# Designing an antibody Fv against V-type ATP synthase subunit F

The target was V-type ATP synthase subunit F from Synergistales.

Target sequence: MSSNPGKLKMAAVGDYESILPFQAVGIDPFFMEQGEEEQLRNLLKQLLQERYAVVFMVDRLYETQQEFIRELNESYPVSILPVPGVQGSTGIGVESIRASVERAVGMDIFSVE

Starting Fv, numbered sequentially along each chain: VH: EVQLVQSGAEVKKPGASVKVSCKASGYVSSKDDIYWVRQAPGQGLEWIGEILNLIEGINFNEKFKSRATLTVDTSTSTAYLELSSLRSEDTAVYYCARGHKMEYWGQGTLVTVSS VL: DIQMTQSPSSLSASVGDRVTITCKASQNVYSQFAWFQQKPGKAPKGLIYSATSLQSGVPSRFSGSGSGTDFTLTISSLQPEDFATYYCQQGFAVPFTFGQGTKVEIK

In silico complex, binder last:
């Protein structure tokens, strides 16, 4: 269920530590610590079917799906983007996440009310 | 050049089912999505559903979900819409379209439901 | 469902006129938005996708603008082949609803 009708659906896919900061700013979390290639592919299919517009994906998972992601990005109105995993407990801050989101959607959605 | 050819007009009674076909010819990407849209006489366009080929996904307008079935025969490049439990308000021209920008359209199939 | 409301429902215009048609979405659809042209007895034809991008083969006199909830289709110099009904469609949320149509007629 979408928590905010009319708002861009954004997802973050990856290990708990890496995607928790994305959840903190209202991005839908999809925790996947280890995933078989097929499980990850099926999650991407689900996200596309549910019309997610932006998918942030930790780079180690992204790399296992490069060709499929390329096809999805070319064929659908979606941006599936790699993000680095957290570099210890002080990795990603809110401002770094804002920059990544703004780059992905081409606008500053956090400063618009 | 891509062409979409749909099956011929159908006349049905209430409660029956109809199966409309949409065959693609020419250079066609097997990854192209397929959309179904209908238009009642003198009315606007209504989106019925889609097949998202790359992800093997199917989405429906909830209005039709219990009565509609969308399938594809990839060996013949033919898509099908089956609509069951027909009512008079299902009388419409049914269109298929292909491409993620809906670039290619079939000629339409008139389905008339009359009691 | 997202309601798409077009204005006007119909208009009369002469060849060479500048024509504008508007479409309002009942909620934010960002730029997931398209315009279609339909002539009597024919299938719709795509004109504009992603709110502002011209479909291949569509004359440059057609242009789209807007984002969010308010969208406009402009025909800068109406030609005889442009007399048709125009529909907007949002592509943001299933079901991908269409506007009710705007009929452009010869004055």
């Amino acid at each position: 269920m979408s928590s905010n009708p009319g708002k861009l659906k954004m997802a973050a896919v990856g290990d708990y530590e890496s995607i928790l900061p994305f959840q903190a700013v209202g991005i839908d979390p999809f925790f996947m610590e280890q995933g078989e290639e097929e499980q990850l592919r099926n999650l991407l299919k689900q996200l596309l079917q549910e019309r997610y517009a932006v998918v942030f994906m930790v780079d180690r998972l992204y790399e296992t799906q490069q060709e499929f992601i390329r096809e999805l990005n070319e064929s659908y109105p979606v941006s599936i983007l790699p993000v680095p995993g957290v570099q210890g407990s002080t990795g990603i801050g809110v401002e770094s996440i804002r920059a990544s989101v703004e780059r992905a959607v081409g606008m500053d959605i956090f400063s618009v009310e | 050049e891509v062409q979409l050819v749909q099956s011929g007009a159908e006349v049905k009674k209430p409660g029956a089912s109809v199966k409309v076909s949409c065959k693609a010819s020419g250079y066609v990407s097997s990854k192209d999505d397929i959309y179904w849209v209908r238009q009642a006489p003198g009315q606007g366009l209504e989106w019925i559903g889609e097949i998202l080929n790359l992800i093997e996904g199917i989405n429906f307008n909830e209005k039709f979900k219990s009565r509609a079935t969308l399938t594809v025969d990839t060996s013949t490049s033919t898509a099908y819409l089956e609509l069951s439990s027909l009512r008079s308000e299902d009388t419409a021209v049914y269109y298929c379209a292909r491409g993620h920008k809906m670039e290619y359209w079939g000629q339409g199939t008139l389905v008339t439901v009359s009691s | 469902d997202i309601q798409m409301t077009q204005s006007p429902s119909s208009l009369s215009a002469s060849v060479g006129d500048r024509v504008t048609i508007t479409c309002k979405a009942s909620q934010n659809v960002y730029s997931q938005f398209a315009w279609f042209q339909q002539k009597p007895g024919k299938a719709p034809k795509g004109l504009i996708y992603s709110a502002t991008s011209l479909q291949s083969g569509v004359p440059s006199r057609f242009s789209g603008s807007g984002s969010g909830t308010d969208f406009t289709l402009t025909i800068s110099s109406l030609q005889p082949e442009d007399f048709a009904t125009y529909y907007c469609q949002q592509g943001f949320a299933v079901p991908f609803t269409f506007g009710q149509g705007t009929k452009v007629e010869i004055k």

All structures and effects below were predicted by a structural model, and none was verified by measurement.

## Variant 1

VH D33R/L52M with VL Y30F was predicted to weaken binding, and gave no reliable pose. In the parent, VH Asp33 hydrogen-bonded to target Tyr76, and VH Leu52 lay against the same ring. VL Tyr30 rested on target Lys7 and Leu8 and hydrogen-bonded to the Leu8 backbone. The long, positive arginine and the missing tyrosine hydroxyl may each have cost a polar contact.

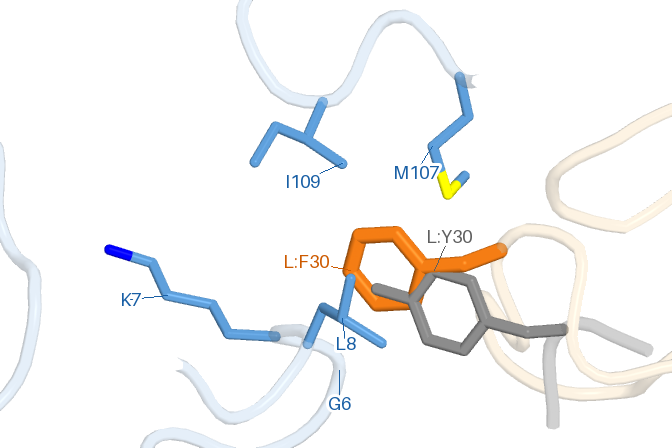
VL Y30F near target Gly6, Lys7 and Leu8, with the old side chain gray, the new one orange and target residues blue. Each close-up shows one of several predicted models, with close polar atoms joined by dashes; the text follows the consensus of the predictions, so the two can differ.

## Variant 2

Predicted binding was far weaker for VH I55D with VL Y30R/F92Q, which the model could not place with confidence. VH Ile55 had packed against Lys45, Leu48 and Gln49 on a target helix, while VL Tyr30 and Phe92 covered the loop around target Leu8. Charged and polar replacements probably suited these greasy contacts poorly.

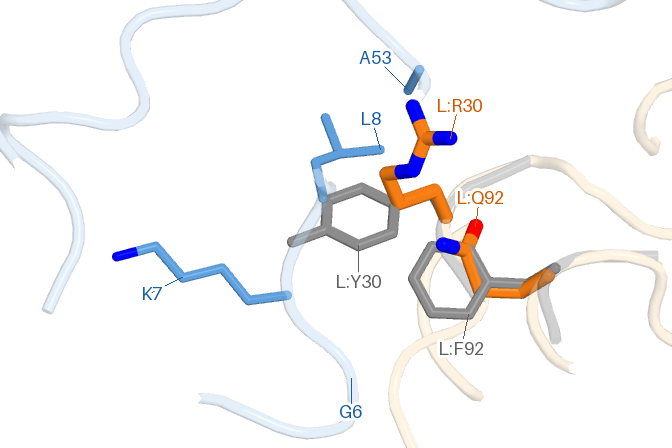
VL Y30R/F92Q laid onto the parent's pose, near target Gly6, Lys7 and Leu8.

## Variant 3

VH L54F with VL Y30F was a poorer predicted binder, and its pose was uncertain. VH Leu54 had nestled among target Glu71, Leu72 and Tyr76, where a rigid ring may have been too bulky. Loss of the VL Tyr30 hydroxyl, shared with variant 1, was another possible cause.

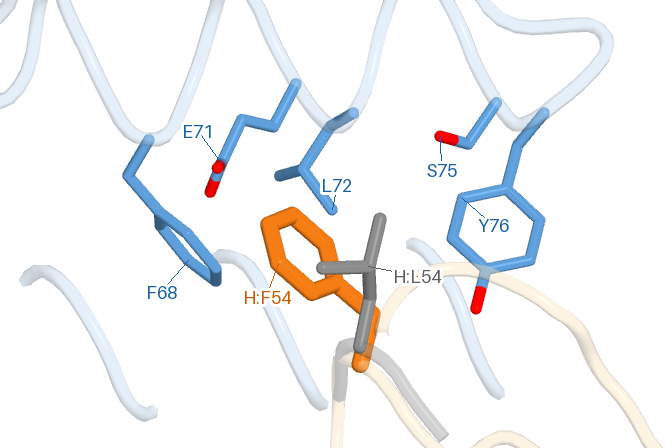
VH L54F laid onto the parent's pose, among target Phe68, Glu71, Leu72, Ser75 and Tyr76.

## Variant 4

VH H100L with VL F92L was predicted to be tolerated, leaving binding about level, and the parent was kept. VH His100 in CDR-H3 had only grazed target Ser75, whereas leucine reached target Tyr76 and Pro77. VL Leu92 preserved the phenylalanine's contacts with target Gly6 and Leu8. However, VH Asn59 lost a hydrogen bond to target Gln49, and VL Tyr30 lost its contact with target Lys7 and its bond to the Leu8 backbone. Gains and losses may have cancelled.

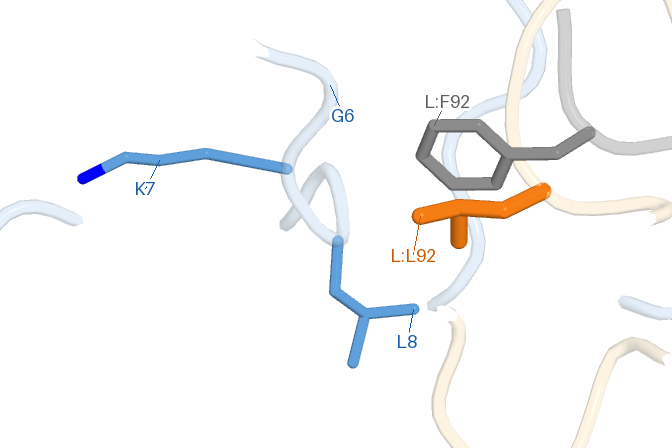
VL F92L beside target Gly6, Lys7 and Leu8.

## Variant 5

VH L52Y/N59Y with VL Y30Q was predicted to impair binding, and no dependable pose emerged. The tyrosines replaced VH Leu52, which touched target Tyr76, and VH Asn59, which hydrogen-bonded to target Gln49. They may have crowded CDR-H2, while glutamine at VL 30 offered less surface to target Lys7 and Leu8.

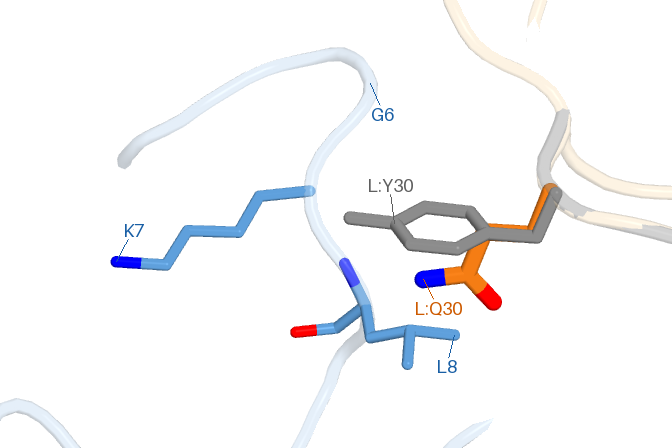
VL Y30Q laid onto the parent's pose, near target Gly6, Lys7 and Leu8.

## Variant 6

VL Q32Y/G91E/V94W was predicted to strengthen binding and became the parent. VL Gln32 had merely brushed target Pro77, but tyrosine packed against target Leu8 and Pro77 and hydrogen-bonded to the Pro77 backbone. In CDR-L3, where VL Gly91 and Val94 had made no lasting contact, Glu91 bonded to target Arg51 through its own backbone and Trp94 lay against that arginine.

Aromatic rings pair well with proline and arginine, and together the new contacts apparently outweighed the loss of the salt bridge from VH Glu50 to target Arg51 and the bond from the VH Ile58 backbone to target Gln49.

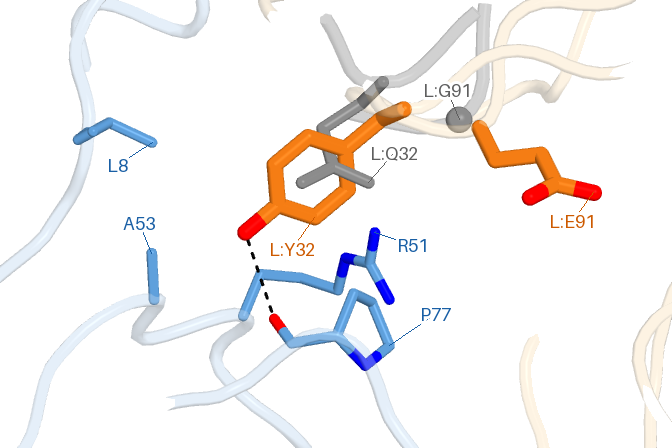
VL Q32Y/G91E with target Leu8, Arg51, Ala53 and Pro77.

## Variant 7

VH H100D with VL Y32N/F92L was a much poorer predicted binder. VL Asn32 scarcely reached target Leu8 and lost the tyrosine's hold on target Pro77. VL Leu92 kept only Gly6 of the target's Gly6–Leu8 stretch, and VH Asp100 stayed marginal, like the histidine. New contacts from VH Ile58 and VL Trp94 to target Gln49 did not compensate. Since F92L had appeared in a neutral variant, losing VL Tyr32 was a plausible cause, though the added negative charge could also have mattered.

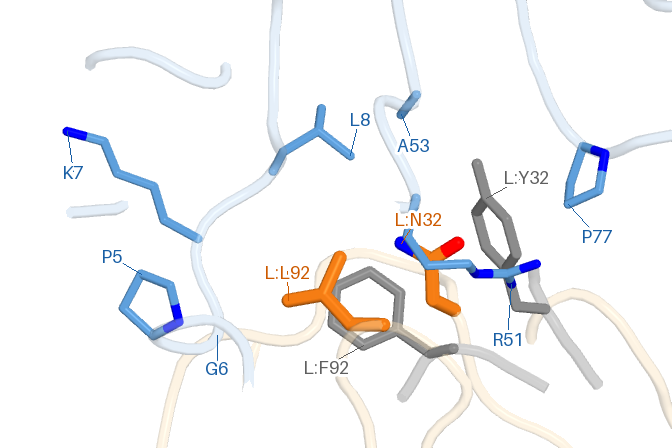
VL Y32N/F92L near target Gly6, Lys7, Leu8 and Pro77.

## Variant 8

VL Y32W/F92Y/W94T was predicted to be very damaging, and left the pose unresolved. Threonine removed the broad ring that had covered target Arg51. Tryptophan at VL 32 could not be expected to reproduce the tyrosine's bond to target Pro77, and VL Tyr92 added a hydroxyl to a ring that had packed on target Gly6–Leu8. Any of these might have contributed.

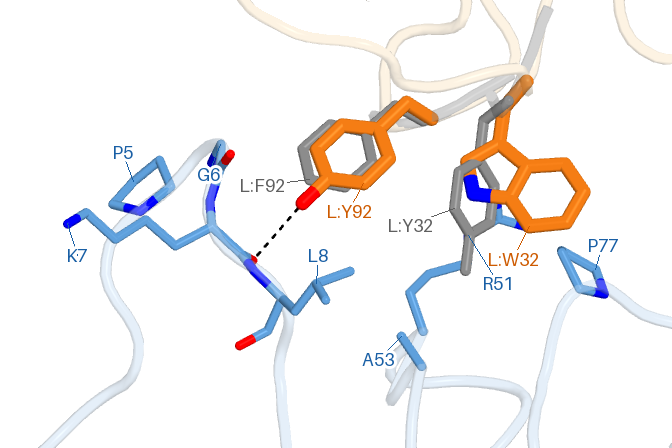
VL Y32W/F92Y near target Gly6, Lys7, Leu8, Arg51 and Pro77.

## Variant 9

VH N53S with VL A93R was predicted to improve binding, and both mutations were carried forward. VL Ala93 had made no persistent contact, but the longer arginine reached target Pro5, packing against it and hydrogen-bonding to its backbone. VH Ser53, like the asparagine, only skimmed target Tyr76. VH His100 also settled against target Ser75 and bonded to its backbone. The arginine offered the more direct explanation, but was not tested alone.

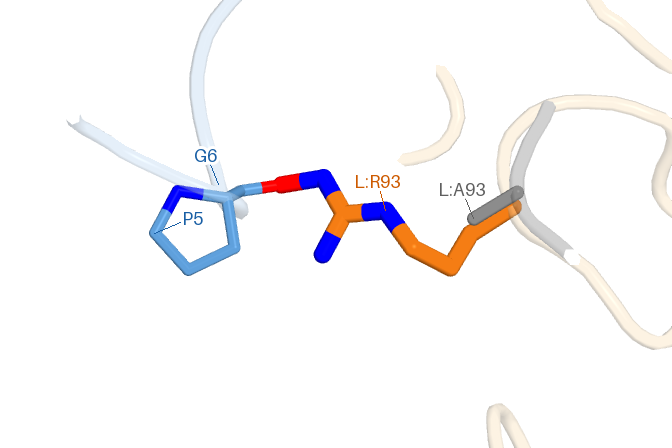
VL A93R beside target Pro5 and Gly6.

## Variant 10

With VL E91G/F92Y, predicted binding was much weaker. Back as glycine, VL 91 lost its backbone bond to target Arg51, and the ring at VL 92 moved from target Gly6 to Leu8. VL Gln27 gained target Pro5, but VL Tyr32 left target Leu8, VH Ile55 left target Gln49, and VH His100 lost its bond to target Ser75. A more flexible CDR-L3 or the added hydroxyl may have unsettled the wider interface.

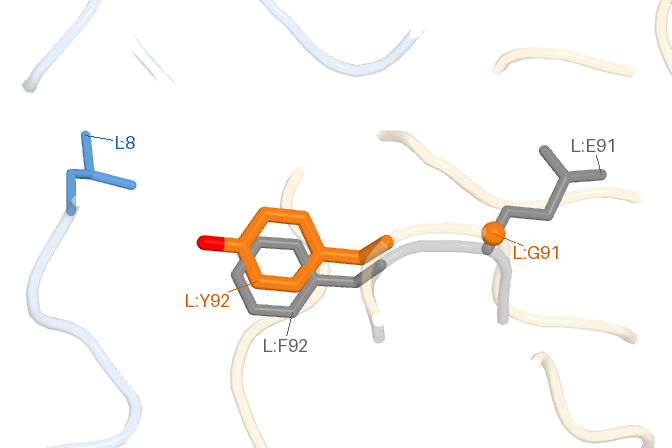
VL E91G/F92Y near target Leu8, with the parent laid onto the new pose.

## Variant 11

VH V28S/G57H with VL V29D was predicted to weaken binding. VH 28 and VL 29 had no stable target contact before or after. VH His57 packed against target Gln49, which glycine had hardly touched, and the VH Ile55 backbone gained a bond to it. Meanwhile, VH Leu54 lost target Leu72, VH Asn59 lost a bond to Gln49, and VL Phe92 lost target Gly6. Replacing the glycine may have distorted CDR-H2.

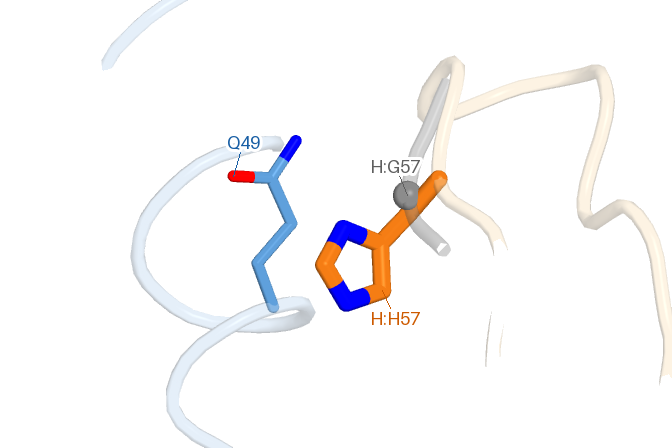
VH G57H beside target Gln49.

## Variant 12

VH I55M with VL E91H/F96W was predicted to impair binding severely, with no trustworthy pose. Flexible methionine replaced the branched isoleucine on the target's Lys45–Gln49 helix. VL Glu91 and Phe96 had both engaged target Arg51, so losing a nearby negative charge and enlarging the ring may have disturbed that site.

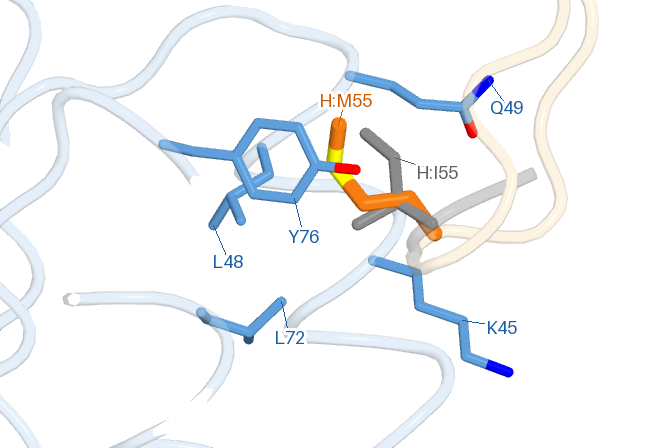
VH I55M with target Lys45, Leu48, Gln49, Leu72 and Tyr76.

## Variant 13

VL V29D/S31P/P95V was a better predicted binder and became the parent. None of these positions held a steady contact before or after, but the pose shifted. VH Ile55 gained packing on target Tyr76 and a backbone bond to target Gln49, and the VH Ile58 backbone bonded to target Arg51. VH Asn59 lost a bond to Gln49, and VH His100 let go of target Ser75.

Adding a proline to CDR-L1 and removing one from CDR-L3 may have reshaped the loops, an indirect effect that the contacts could not establish. V29D had also appeared in variant 11, so it did not ensure a gain.

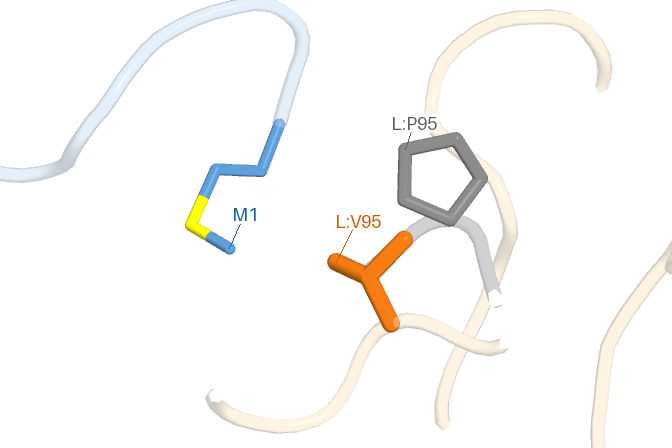
VL P95V and target Met1, with the parent laid onto the new pose.

## Variant 14

VH L54Q with VL R93F/W94Y was predicted to weaken binding greatly. VH Gln54 kept the packing and backbone bond to target Tyr76 and added a hydrogen bond to target Ser75, but gave up the leucine's contacts with target Glu71 and Leu72. VL Phe93 packed on target Ala53 and Pro77, where arginine had become peripheral, and VL Tyr94 retained the tryptophan's partners, target Arg51, Tyr76 and Pro77. The VH Glu56 backbone gained a bond to target Gln49, while VH Ile58 lost its bond to Arg51. The new contacts seemingly could not replace the leucine's hydrophobic fit or the larger tryptophan ring.

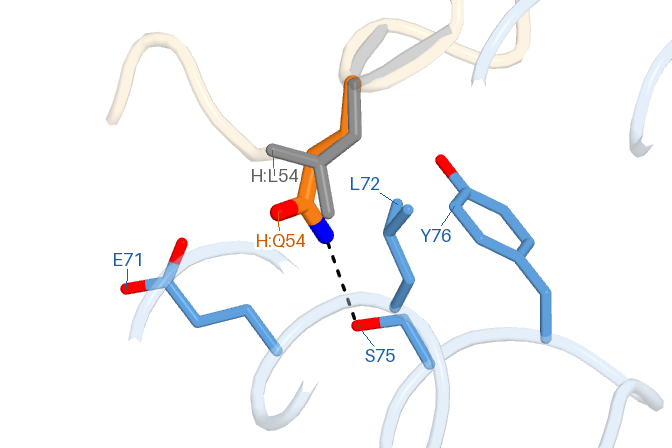
VH L54Q among target Glu71, Leu72, Ser75 and Tyr76.

## Variant 15

VH L54Q/I55T with VL E91D was a far poorer predicted binder and could not be positioned reliably. VL Glu91 by then only grazed target Pro77, whereas VH Leu54 and Ile55 covered target Leu48, Leu72 and Tyr76. Making both of these VH residues polar was the likelier problem.

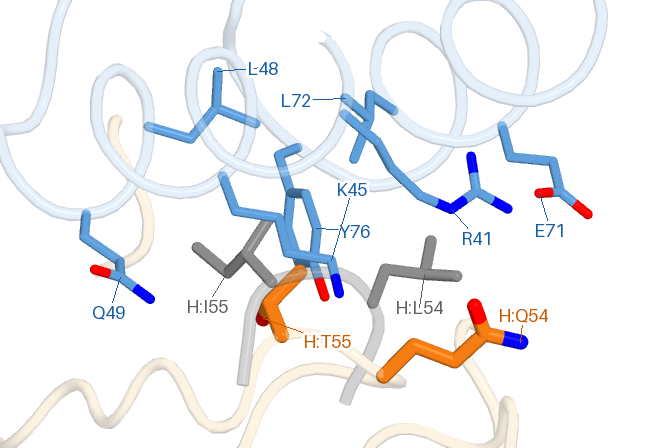
VH L54Q/I55T laid onto the parent's pose, near target Lys45, Leu48, Gln49, Leu72 and Tyr76.

## Variant 16

VH L52H/L54E was predicted to be highly damaging, and its pose remained in doubt. Both leucines had packed against target Tyr76. Their replacements made that contact more polar, and the glutamate may also have been repelled by target Glu71.

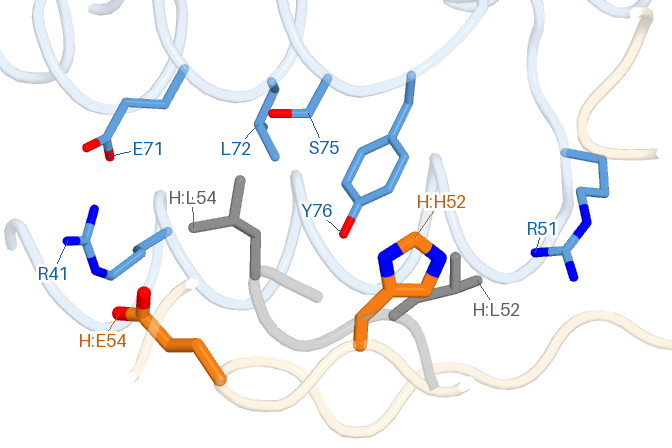
VH L52H/L54E laid onto the parent's pose, near target Arg51, Glu71, Leu72, Ser75 and Tyr76.

## The final design

Variant 13 was the best design, a far better predicted binder than the start, with a confidently modelled interface. It carried VH N53S and VL V29D/S31P/Q32Y/G91E/A93R/V94W/P95V.

Final sequence: VH: EVQLVQSGAEVKKPGASVKVSCKASGYVSSKDDIYWVRQAPGQGLEWIGEILSLIEGINFNEKFKSRATLTVDTSTSTAYLELSSLRSEDTAVYYCARGHKMEYWGQGTLVTVSS VL: DIQMTQSPSSLSASVGDRVTITCKASQNDYPYFAWFQQKPGKAPKGLIYSATSLQSGVPSRFSGSGSGTDFTLTISSLQPEDFATYYCQQEFRWVFTFGQGTKVEIK

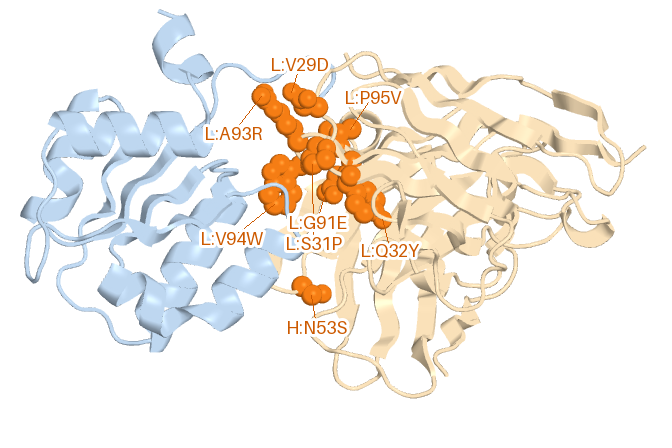
The final complex, with the target pale blue, the binder pale orange and side chains that differ from the start shown as orange spheres.

## What this target wants

The predictions favored hydrophobic side chains around target Tyr76 and the neighboring helices. VH Leu52, Leu54 and Ile55 all packed on Tyr76, with Leu54 extending to target Glu71 and Leu72, and Ile55 to target Lys45, Leu48 and Gln49. A large aromatic at VL 94, tryptophan here, spanned target Arg51, Tyr76 and Pro77.

Polar contacts surrounded this core. VH Lys31 paired with target Glu71, and VH Glu56 with target Lys45. VH Asp33 hydrogen-bonded to target Tyr76, and VH Lys101 to the target Ser75 backbone. The backbones of VH 54, 55 and 58 bonded to target Tyr76, Gln49 and Arg51, respectively, suggesting that the shape of CDR-H2 mattered too. VL Tyr32, Glu91 and Arg93 arrived in improved variants but were not among the main contacts after the pose shifted.

The predictions favored keeping the aliphatic residues at VH 52, 54 and 55 and avoiding polar, charged or aromatic replacements there. Variants with a smaller residue in place of VL Trp94 also fared poorly. Because mutations always came in groups, these preferences remained inferences, but every predicted gain came from changing positions that had little or no target contact while leaving the core side chains intact.